How a Three-Helix Minibinder Meets Cofilin

The surface at issue is one face of a helix in cofilin, joined by the loop at the very start of the chain. It offers a patchwork: greasy side chains in the middle, small and polar ones around them, and a few charges at the rim. The target is cofilin from Malacalcyonacea, possibly one domain of the full protein; cofilins bind actin and help its filaments turn over. The binder is an 82-residue minibinder built from three helices. No binding has been measured here: structures and outcomes alike are computed.

Target sequence: MASSGIEVDPNFKEAYNKMKTKKTHQLLVAALSDDKKNVILKEDLCKELCSPEELRISFKELPKECLYAVYDFKEKNKLILIKWAPDTAPASKKMIYASTFATMKTCCEGAKTIEATELDDLSVESLENAKS
Starting binder sequence: MIKEKMTLEEFIELLEEMLEDVKDDKDSKFYKFLEEMYPLAKEMLEEKDEFDDEELELYDNIFFEEAKSMIDGYLEYKKEKQ

Folding the sequences together gives this model.
């Protein structure tokens, strides 16, 4: 499977594992580091509690950014790995996040996935239907 | 020896060659990845003038790493089809 050569920072891996086993967060957010060598945890965007509406609001404010997130959809007992790559984001960012998504899937063992380009991709219905 | 860098134009050519070769297996994960990447690469070509020389150098390195990984994925795909 193709990849960009970008690695996942150990702090994100640790946070995912704690989210999964100890329920420390409902929302983890990650992004490329400035030097584009790693996917790093964005601690200021992570949330201990996050409703589906709050999830969509978080991305609504970022229409020109690409991000990864892991959402704990407690109503259905699932973790959902999200690639946020809206049409308004630069193509260069969309390419890197697309090529790095396989690495993120491997890192987030057990999570279902959503590739989101607009807020409707994060509707409650979409969260309920998320698949591997 | 393969260069340690690859331009966006070279990366697009590689994508076009691979897409043409695997076009009959549109359900494969490899084809779907190529189909996601190709339009983005073409769009980036139109945005290229917005990058300074340092940014272009960084992306050339990224394209090289992506190409190496894509070639490995292509070879793996071909083994599974045979």

At the center of the target's patch is Met95, which the binder meets with Phe11 from helix 1, Met37, Leu40, Ala41 and Met44 from helix 2, and Phe63 from helix 3. Beside it, the binder's Glu43 pairs with target Lys94, and Glu47 hydrogen-bonds to the backbone of target Ala91. Helix 3 of the binder also supplies Leu58 and Tyr59, near target Lys36, and Glu66 and Ser69, near the target's first loop. This starting design is the first current lead.

The first variant is Ile2Leu, in the binder's opening loop. It is predicted to be tolerated, with binding about the same, and the lead stays as it is. Neither side chain has a steady contact with the target, and the two are alike in size and greasiness, which probably explains the small effect.

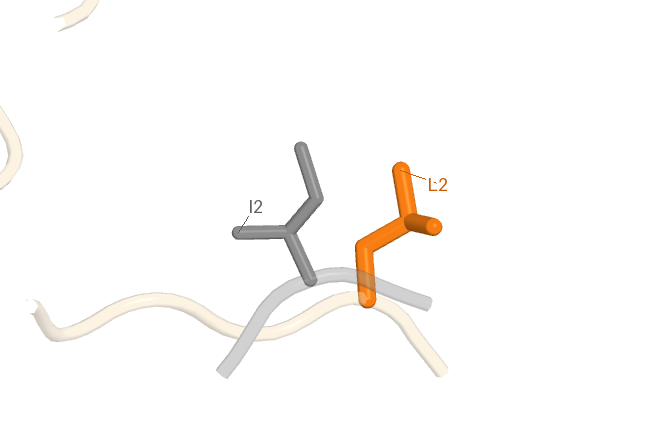
Close-up of Ile2Leu, with the old side chain gray and the new one orange; target residues are blue in these views, but none is close enough to be drawn here. In every panel, a dashed line is a polar contact in that particular model; some don't hold up in repeat predictions, and the text doesn't count them.

Next comes Phe33Tyr + Tyr59Lys + Glu65Met, which is predicted to bind far worse and is set aside. In the lead, Phe33 rests against target Ala2 and Ser99, Tyr59 covers target Lys36, Ser92 and Ile96, and Glu65 grazes target Ser3 and Ser4. The model finds no reliable placement for the variant, so its new contacts cannot be read. One plausible factor is Lys59, which gives up an aromatic ring and brings a positive charge near target Lys36.

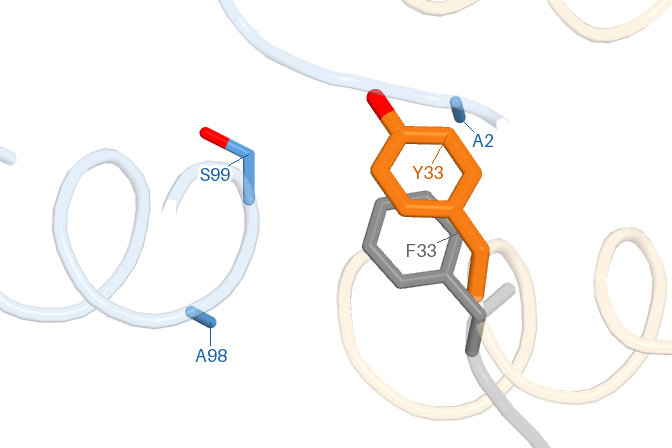
Close-up of Phe33Tyr, with target Ala2, Ala98 and Ser99.

The variant Leu40Tyr + Tyr59Val + Glu65Ser comes out far behind in the prediction, and the lead is unchanged. Leu40 sits on helix 2 against target Lys94 and Met95. Again the pose is too uncertain to interpret. Tyr40 may be too bulky for its place, and Val59 is much smaller than the tyrosine it replaces, but the three replacements cannot be separated.

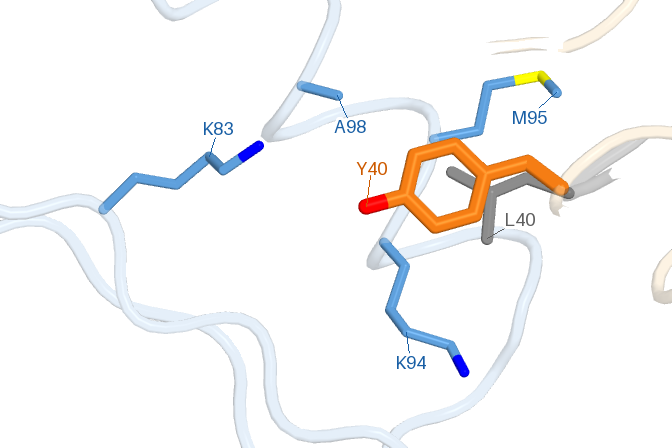
Close-up of Leu40Tyr, with target Lys83, Lys94, Met95 and Ala98.

With Leu40Ile + Leu58Phe + Ser69Asn, binding is predicted to be better, and all three replacements are carried forward. Ile40 keeps target Lys94 and Met95 and adds Ala91; Phe58 keeps target Lys36 and adds Ile96. Asn69 only grazes target Ser3, where Ser69 had a hydrogen bond to its backbone. Elsewhere, binder Glu47 gains hydrogen bonds to target Ser92, while Tyr59 loses its own. The added greasy contact may outweigh the lost polar ones, though no single replacement can take the credit.

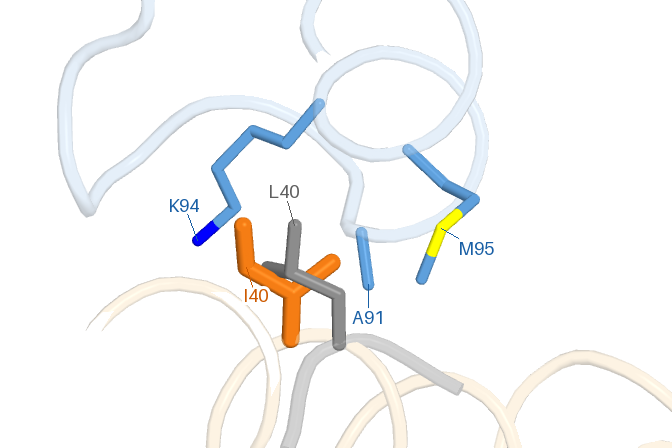
Close-up of Leu40Ile, with target Ala91, Lys94 and Met95.

Ala41Leu + Glu43Ile + Glu65Leu follows, and it is expected to hurt binding, so the lead stands. Leu41 touches target Met95 as lightly as Ala41 did, and Leu65 reaches only weakly toward target Ser3, Ser4 and Gly5. Ile43 stays on target Ala91 but loses the salt bridge to Lys94. Trading two acids for greasy side chains probably suits these partly polar edges poorly, even though binder Tyr59 and Ile62 gain contact with target Met95.

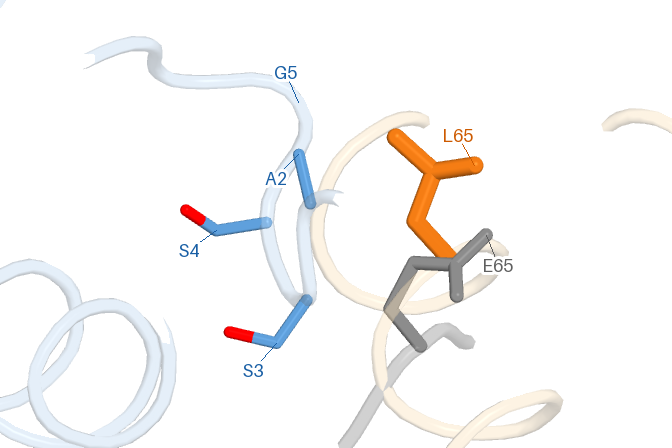
Close-up of Glu65Leu, with target Ala2, Ser3, Ser4 and Gly5.

Glu57Asp, a replacement on helix 3, is computed to be favorable and joins the lead. Neither acid has a steady contact with the target. Elsewhere, binder Ile62 gains target Met95, while the salt bridges from binder Glu36 to target Lys83 and from Glu43 to Lys94 disappear. The contacts do not explain the gain.

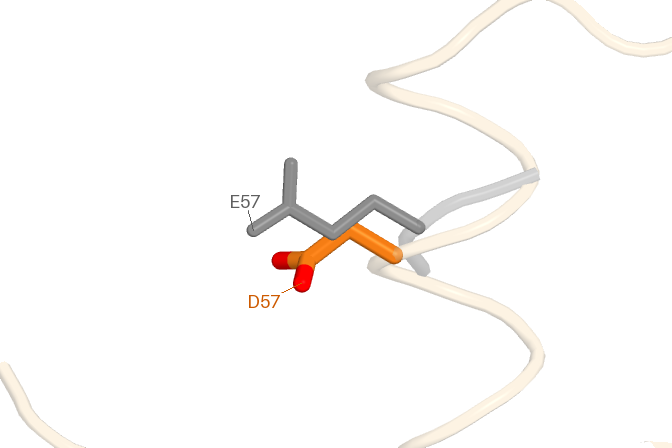
Close-up of Glu57Asp, with no target residue close enough to be drawn.

The variant Phe63Tyr + Lys68Phe, also on helix 3, is predicted to be advantageous, and both replacements are kept. Tyr63 holds the same contact with target Met95 that Phe63 had, as expected when the aromatic ring is retained. Position 68 has no steady target contact before or after. The source of the gain, and its split between the two, stays open.

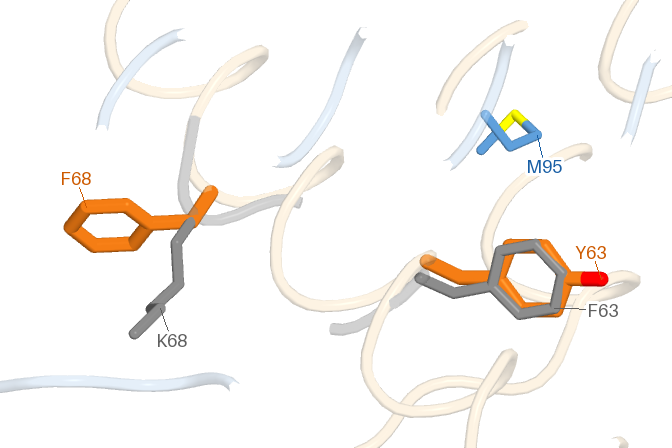
Close-up of Phe63Tyr and Lys68Phe, with target Met95.

Glu36Arg + Asn61Asp + Ile62Leu is predicted to be highly damaging, and none of it is carried forward. Arg36 forms a salt bridge with target Glu115, and Leu62 spreads over target Ser4, Met95, Ile96 and Ser99. Against that, Asp61 loses the contact Asn61 had with target Ser4, and binder Asn69 loses a hydrogen bond to the backbone of target Ser99. The new contacts evidently do not compensate, but the list does not show which replacement does the harm.

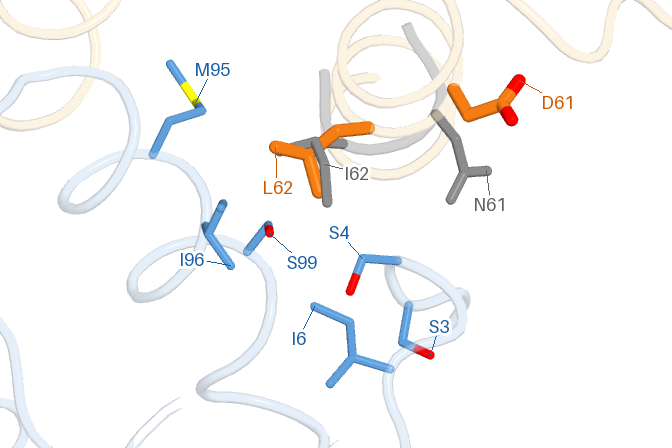
Close-up of Ile62Leu and Asn61Asp, with target Ser3, Ser4, Ile6, Met95, Ile96 and Ser99.

Tyr59Ser stands alone in the next variant, and it is predicted to bind far worse; Tyr59 stays. In the lead, this helix 3 tyrosine lies against target Ser92 and Ile96. The serine variant has no dependable pose. Serine is small and polar, so it likely cannot replace the broad contact a tyrosine makes.

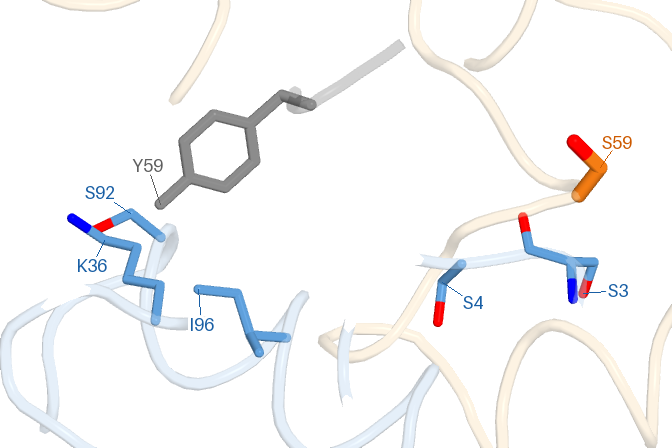
Close-up of Tyr59Ser, laid onto the earlier design's pose, with target Ser3, Ser4, Lys36, Ser92 and Ile96.

In Tyr59Met + Glu65Thr, the same position changes again with a neighbor, and the prediction is about level with the lead, which is retained. Met59 keeps target Ser92 and Ile96 and adds Met95. Thr65 still touches target Ser3 and Ser4, keeps the hydrogen bond to the backbone of Ser4, and adds Ser99. A long, greasy methionine seems able to stand in for the ring.

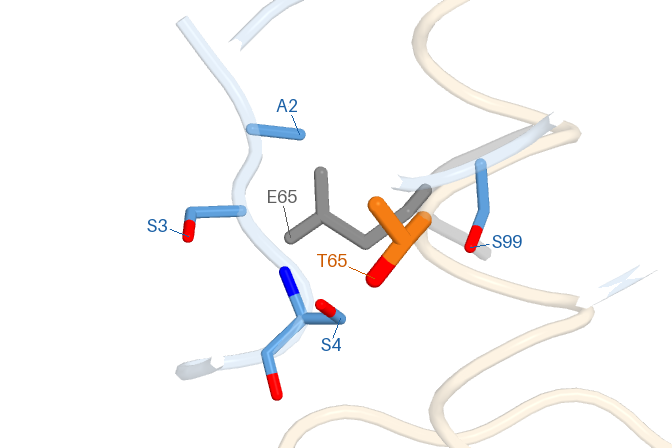
Close-up of Glu65Thr, with target Ala2, Ser3, Ser4 and Ser99.

Glu66Arg is computed to be strongly unfavorable, so Glu66 remains. On helix 3, Glu66 touches target Met95, Ala98 and Ser99. Arg66 hydrogen-bonds to the backbone of target Ala98 and keeps Ser99, but loses Met95, as do binder Phe11, Met44 and Tyr63. The larger side chain, with its reversed charge, probably disturbs the packing around that methionine.

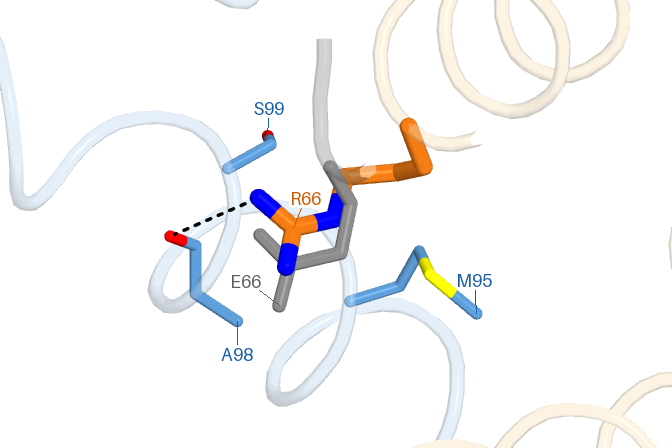
Close-up of Glu66Arg, with target Met95, Ala98 and Ser99.

For Glu36Asp, on helix 2, the prediction is essentially unchanged, and the lead keeps Glu36. The glutamate only brushes target Thr117, and the shorter aspartate has no steady contact. The charge is the same and little contact was there to lose, which fits the outcome.

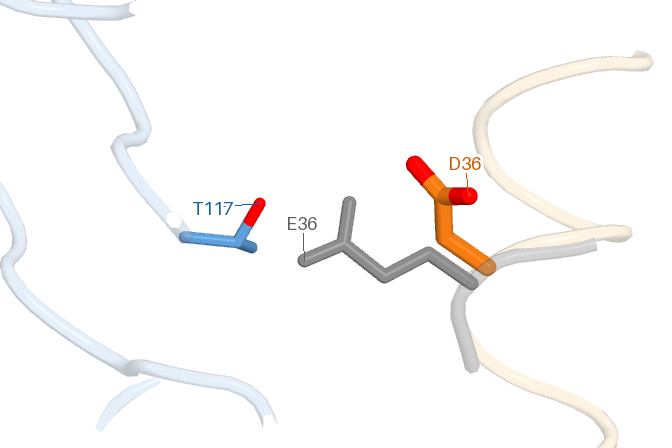
Close-up of Glu36Asp, with target Thr117.

The variant Ile40Val + Glu47Lys + Tyr63Thr is expected to hurt binding badly and is dropped. Ile40 covers target Ala91, Lys94 and Met95; Glu47 contacts target Ala91 and hydrogen-bonds to Ser92 and to the backbone of both; Tyr63 meets Met95. No trustworthy pose shows what replaces these contacts. Two side chains shrink and one reverses its charge, and any of these could contribute.

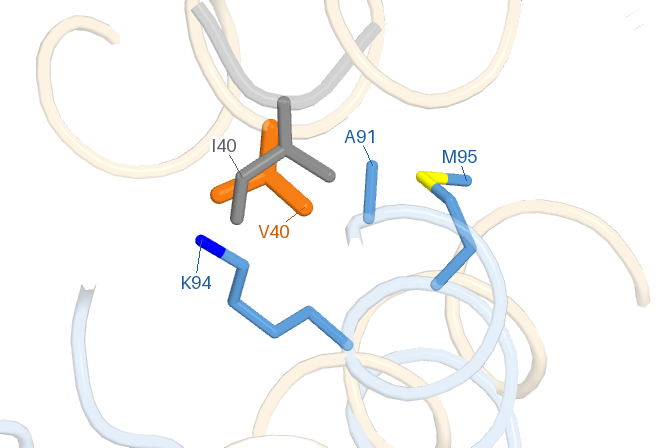
Close-up of Ile40Val, laid onto the earlier design's pose, with target Ala91, Lys94 and Met95.

Ile40Ala + Phe58Gln also comes out far behind in the prediction, leaving the lead in place. Phe58 rests against target Lys36 and Ile96, and Ile40 against the central patch. The variant's pose is unreliable. Both replacements remove greasy surface, a likely cost here, though their shares are unknown.

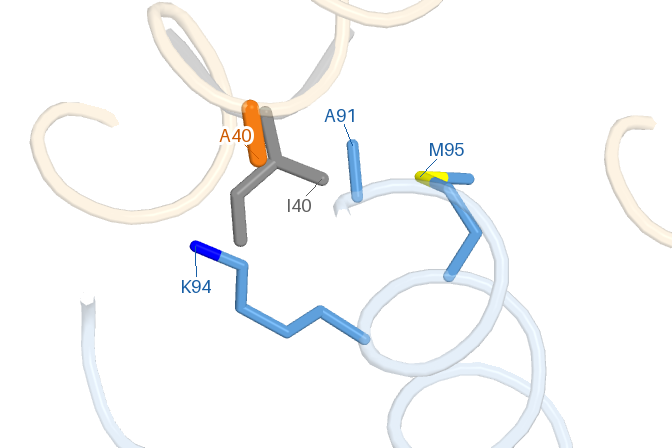
Close-up of Ile40Ala, laid onto the earlier design's pose, with target Ala91, Lys94 and Met95.

Leu34Val + Glu65Ala + Glu66Ala is predicted to bind worse, and the lead is kept. Position 34 has no steady target contact either way. Ala65 retains target Ser4 but loses Ser3 and a hydrogen bond to the backbone of Ser4; Ala66 retains only Ser99. Alanine is short and uncharged, so lost reach and polarity probably matter, despite new contacts from binder Met37 and Phe64.

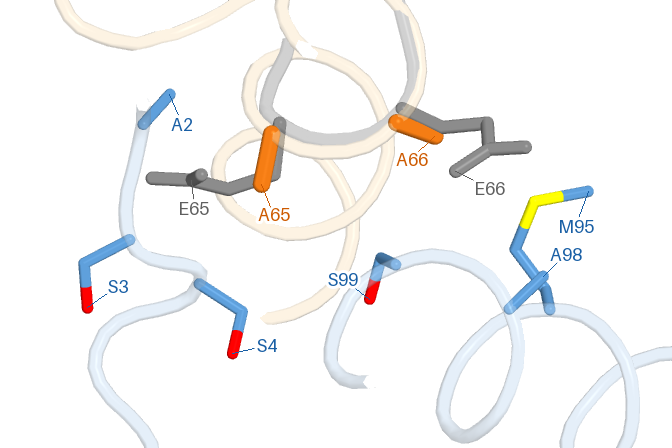
Close-up of Glu65Ala and Glu66Ala, with target Ala2, Ser3, Ser4, Met95, Ala98 and Ser99.

The variant Glu43Gly + Glu47Phe + Asn61Leu is predicted to be severely damaging, and nothing carries over. Glu43 grazes target Ala91, Glu47 hydrogen-bonds at target Ala91 and Ser92, and Asn61 touches target Ser4. The pose cannot be trusted. Phe47 cannot supply the glutamate's side-chain hydrogen bonds, and glycine tends to loosen a helix, but the effects remain entangled.

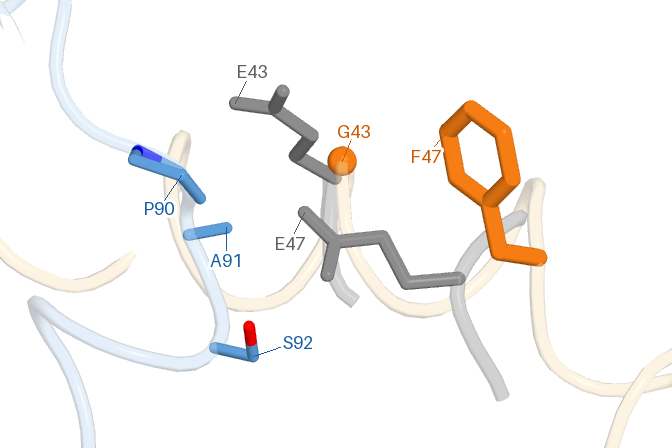
Close-up of Glu47Phe and Glu43Gly, laid onto the earlier design's pose, with target Pro90, Ala91 and Ser92.

Asn61Arg, a single replacement on helix 3, is predicted to bind better and becomes part of the lead. Contact shifts from target Ser4 to Ser3, where Arg61 also makes a hydrogen bond through its own backbone. Binder Glu4 now reaches target Ser3, and Glu65 hydrogen-bonds to Ser4. A long, polar side chain seems to suit this polar loop.

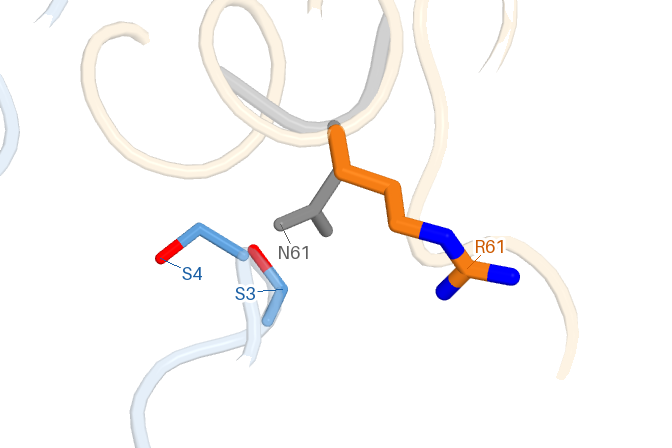
Close-up of Asn61Arg, with target Ser3 and Ser4.

Phe11Trp, on helix 1, is predicted to bind far worse, so Phe11 is retained. Trp11 still touches target Met95, but binder Glu4 and Arg61 lose their contacts with target Ser3, and Ile62 loses Ile96. The larger ring system may shift the binder slightly, though the contacts explain such a large drop only in part.

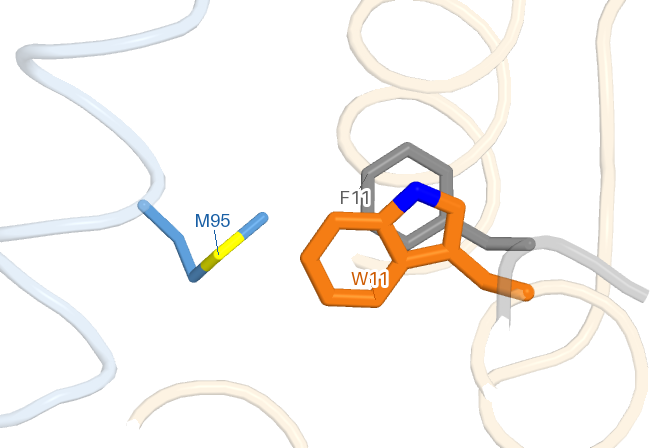
Close-up of Phe11Trp, with target Met95.

Met1Phe + Met37His + Glu65Val is computed to be very unfavorable, and the lead is unchanged. Phe1 has no steady target contact. His37 exchanges target Met95 for Ala98, and Val65 touches target Ala2, Ser3 and Ser4 without the hydrogen bonds Glu65 makes to Ser4. A more polar side chain facing Met95 and a greasy one at the polar loop both look like poor matches, but neither is tested alone.

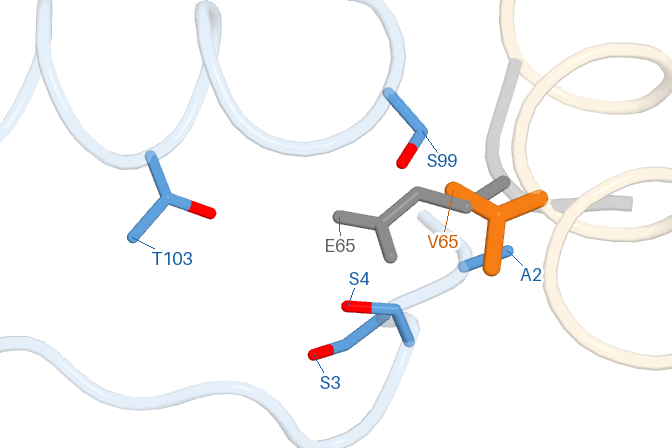
Close-up of Glu65Val, with target Ala2, Ser3, Ser4, Ser99 and Thr103.

The overall best is therefore the lead that took up Asn61Arg. It differs from the start by Leu40Ile, Glu57Asp, Leu58Phe, Asn61Arg, Phe63Tyr, Lys68Phe and Ser69Asn, and is predicted to bind far better than the starting design, with a confidently modeled interface.

Final binder sequence: MIKEKMTLEEFIELLEEMLEDVKDDKDSKFYKFLEEMYPIAKEMLEEKDEFDDEELDFYDRIYFEEAFNMIDGYLEYKKEKQ

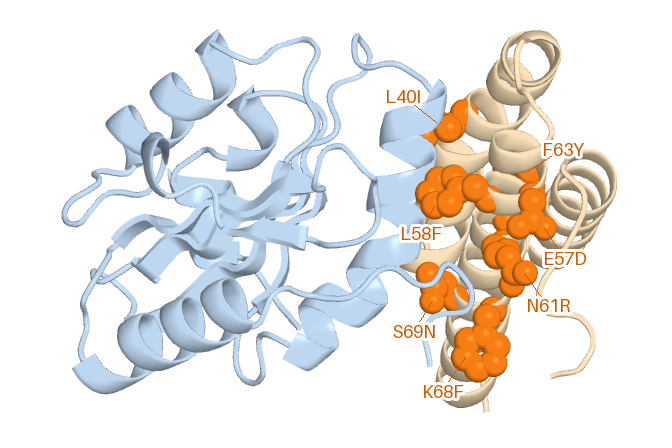
The whole final complex, with the target pale blue, the binder pale orange, and the side chains that differ from the start shown as orange spheres.

What does this target want from a binder? The predictions favor a greasy center around target Met95: phenylalanine at binder position 11, where tryptophan alone is costly; methionine at 37; isoleucine at 40; and an aromatic at 63. Position 59 needs a large side chain with greasy surface. Tyrosine serves, methionine is tolerated alongside Glu65Thr, and serine alone fails. Phenylalanine at 58 arrives in a favorable group, so its own share is unproven.

Around that center, the predictions favor polarity. Glutamate at 66 is best left alone, since arginine there is damaging by itself. Glutamate at 47 offers hydrogen bonds near target Ala91 and Ser92, and its replacements appear only in losing groups. Arginine at 61 helps on its own beside the target's first loop. At 65, greasy replacements occur only in losing groups, while threonine is tolerated in a pair, so a polar side chain is the safer choice.

The things to avoid are shrinking the greasy contacts, overfilling the space near Met95, and reversing charge at 66. Counting contacts is not enough, either: Glu57Asp is predicted to help without touching the target, and a new salt bridge at position 36 does not rescue its variant.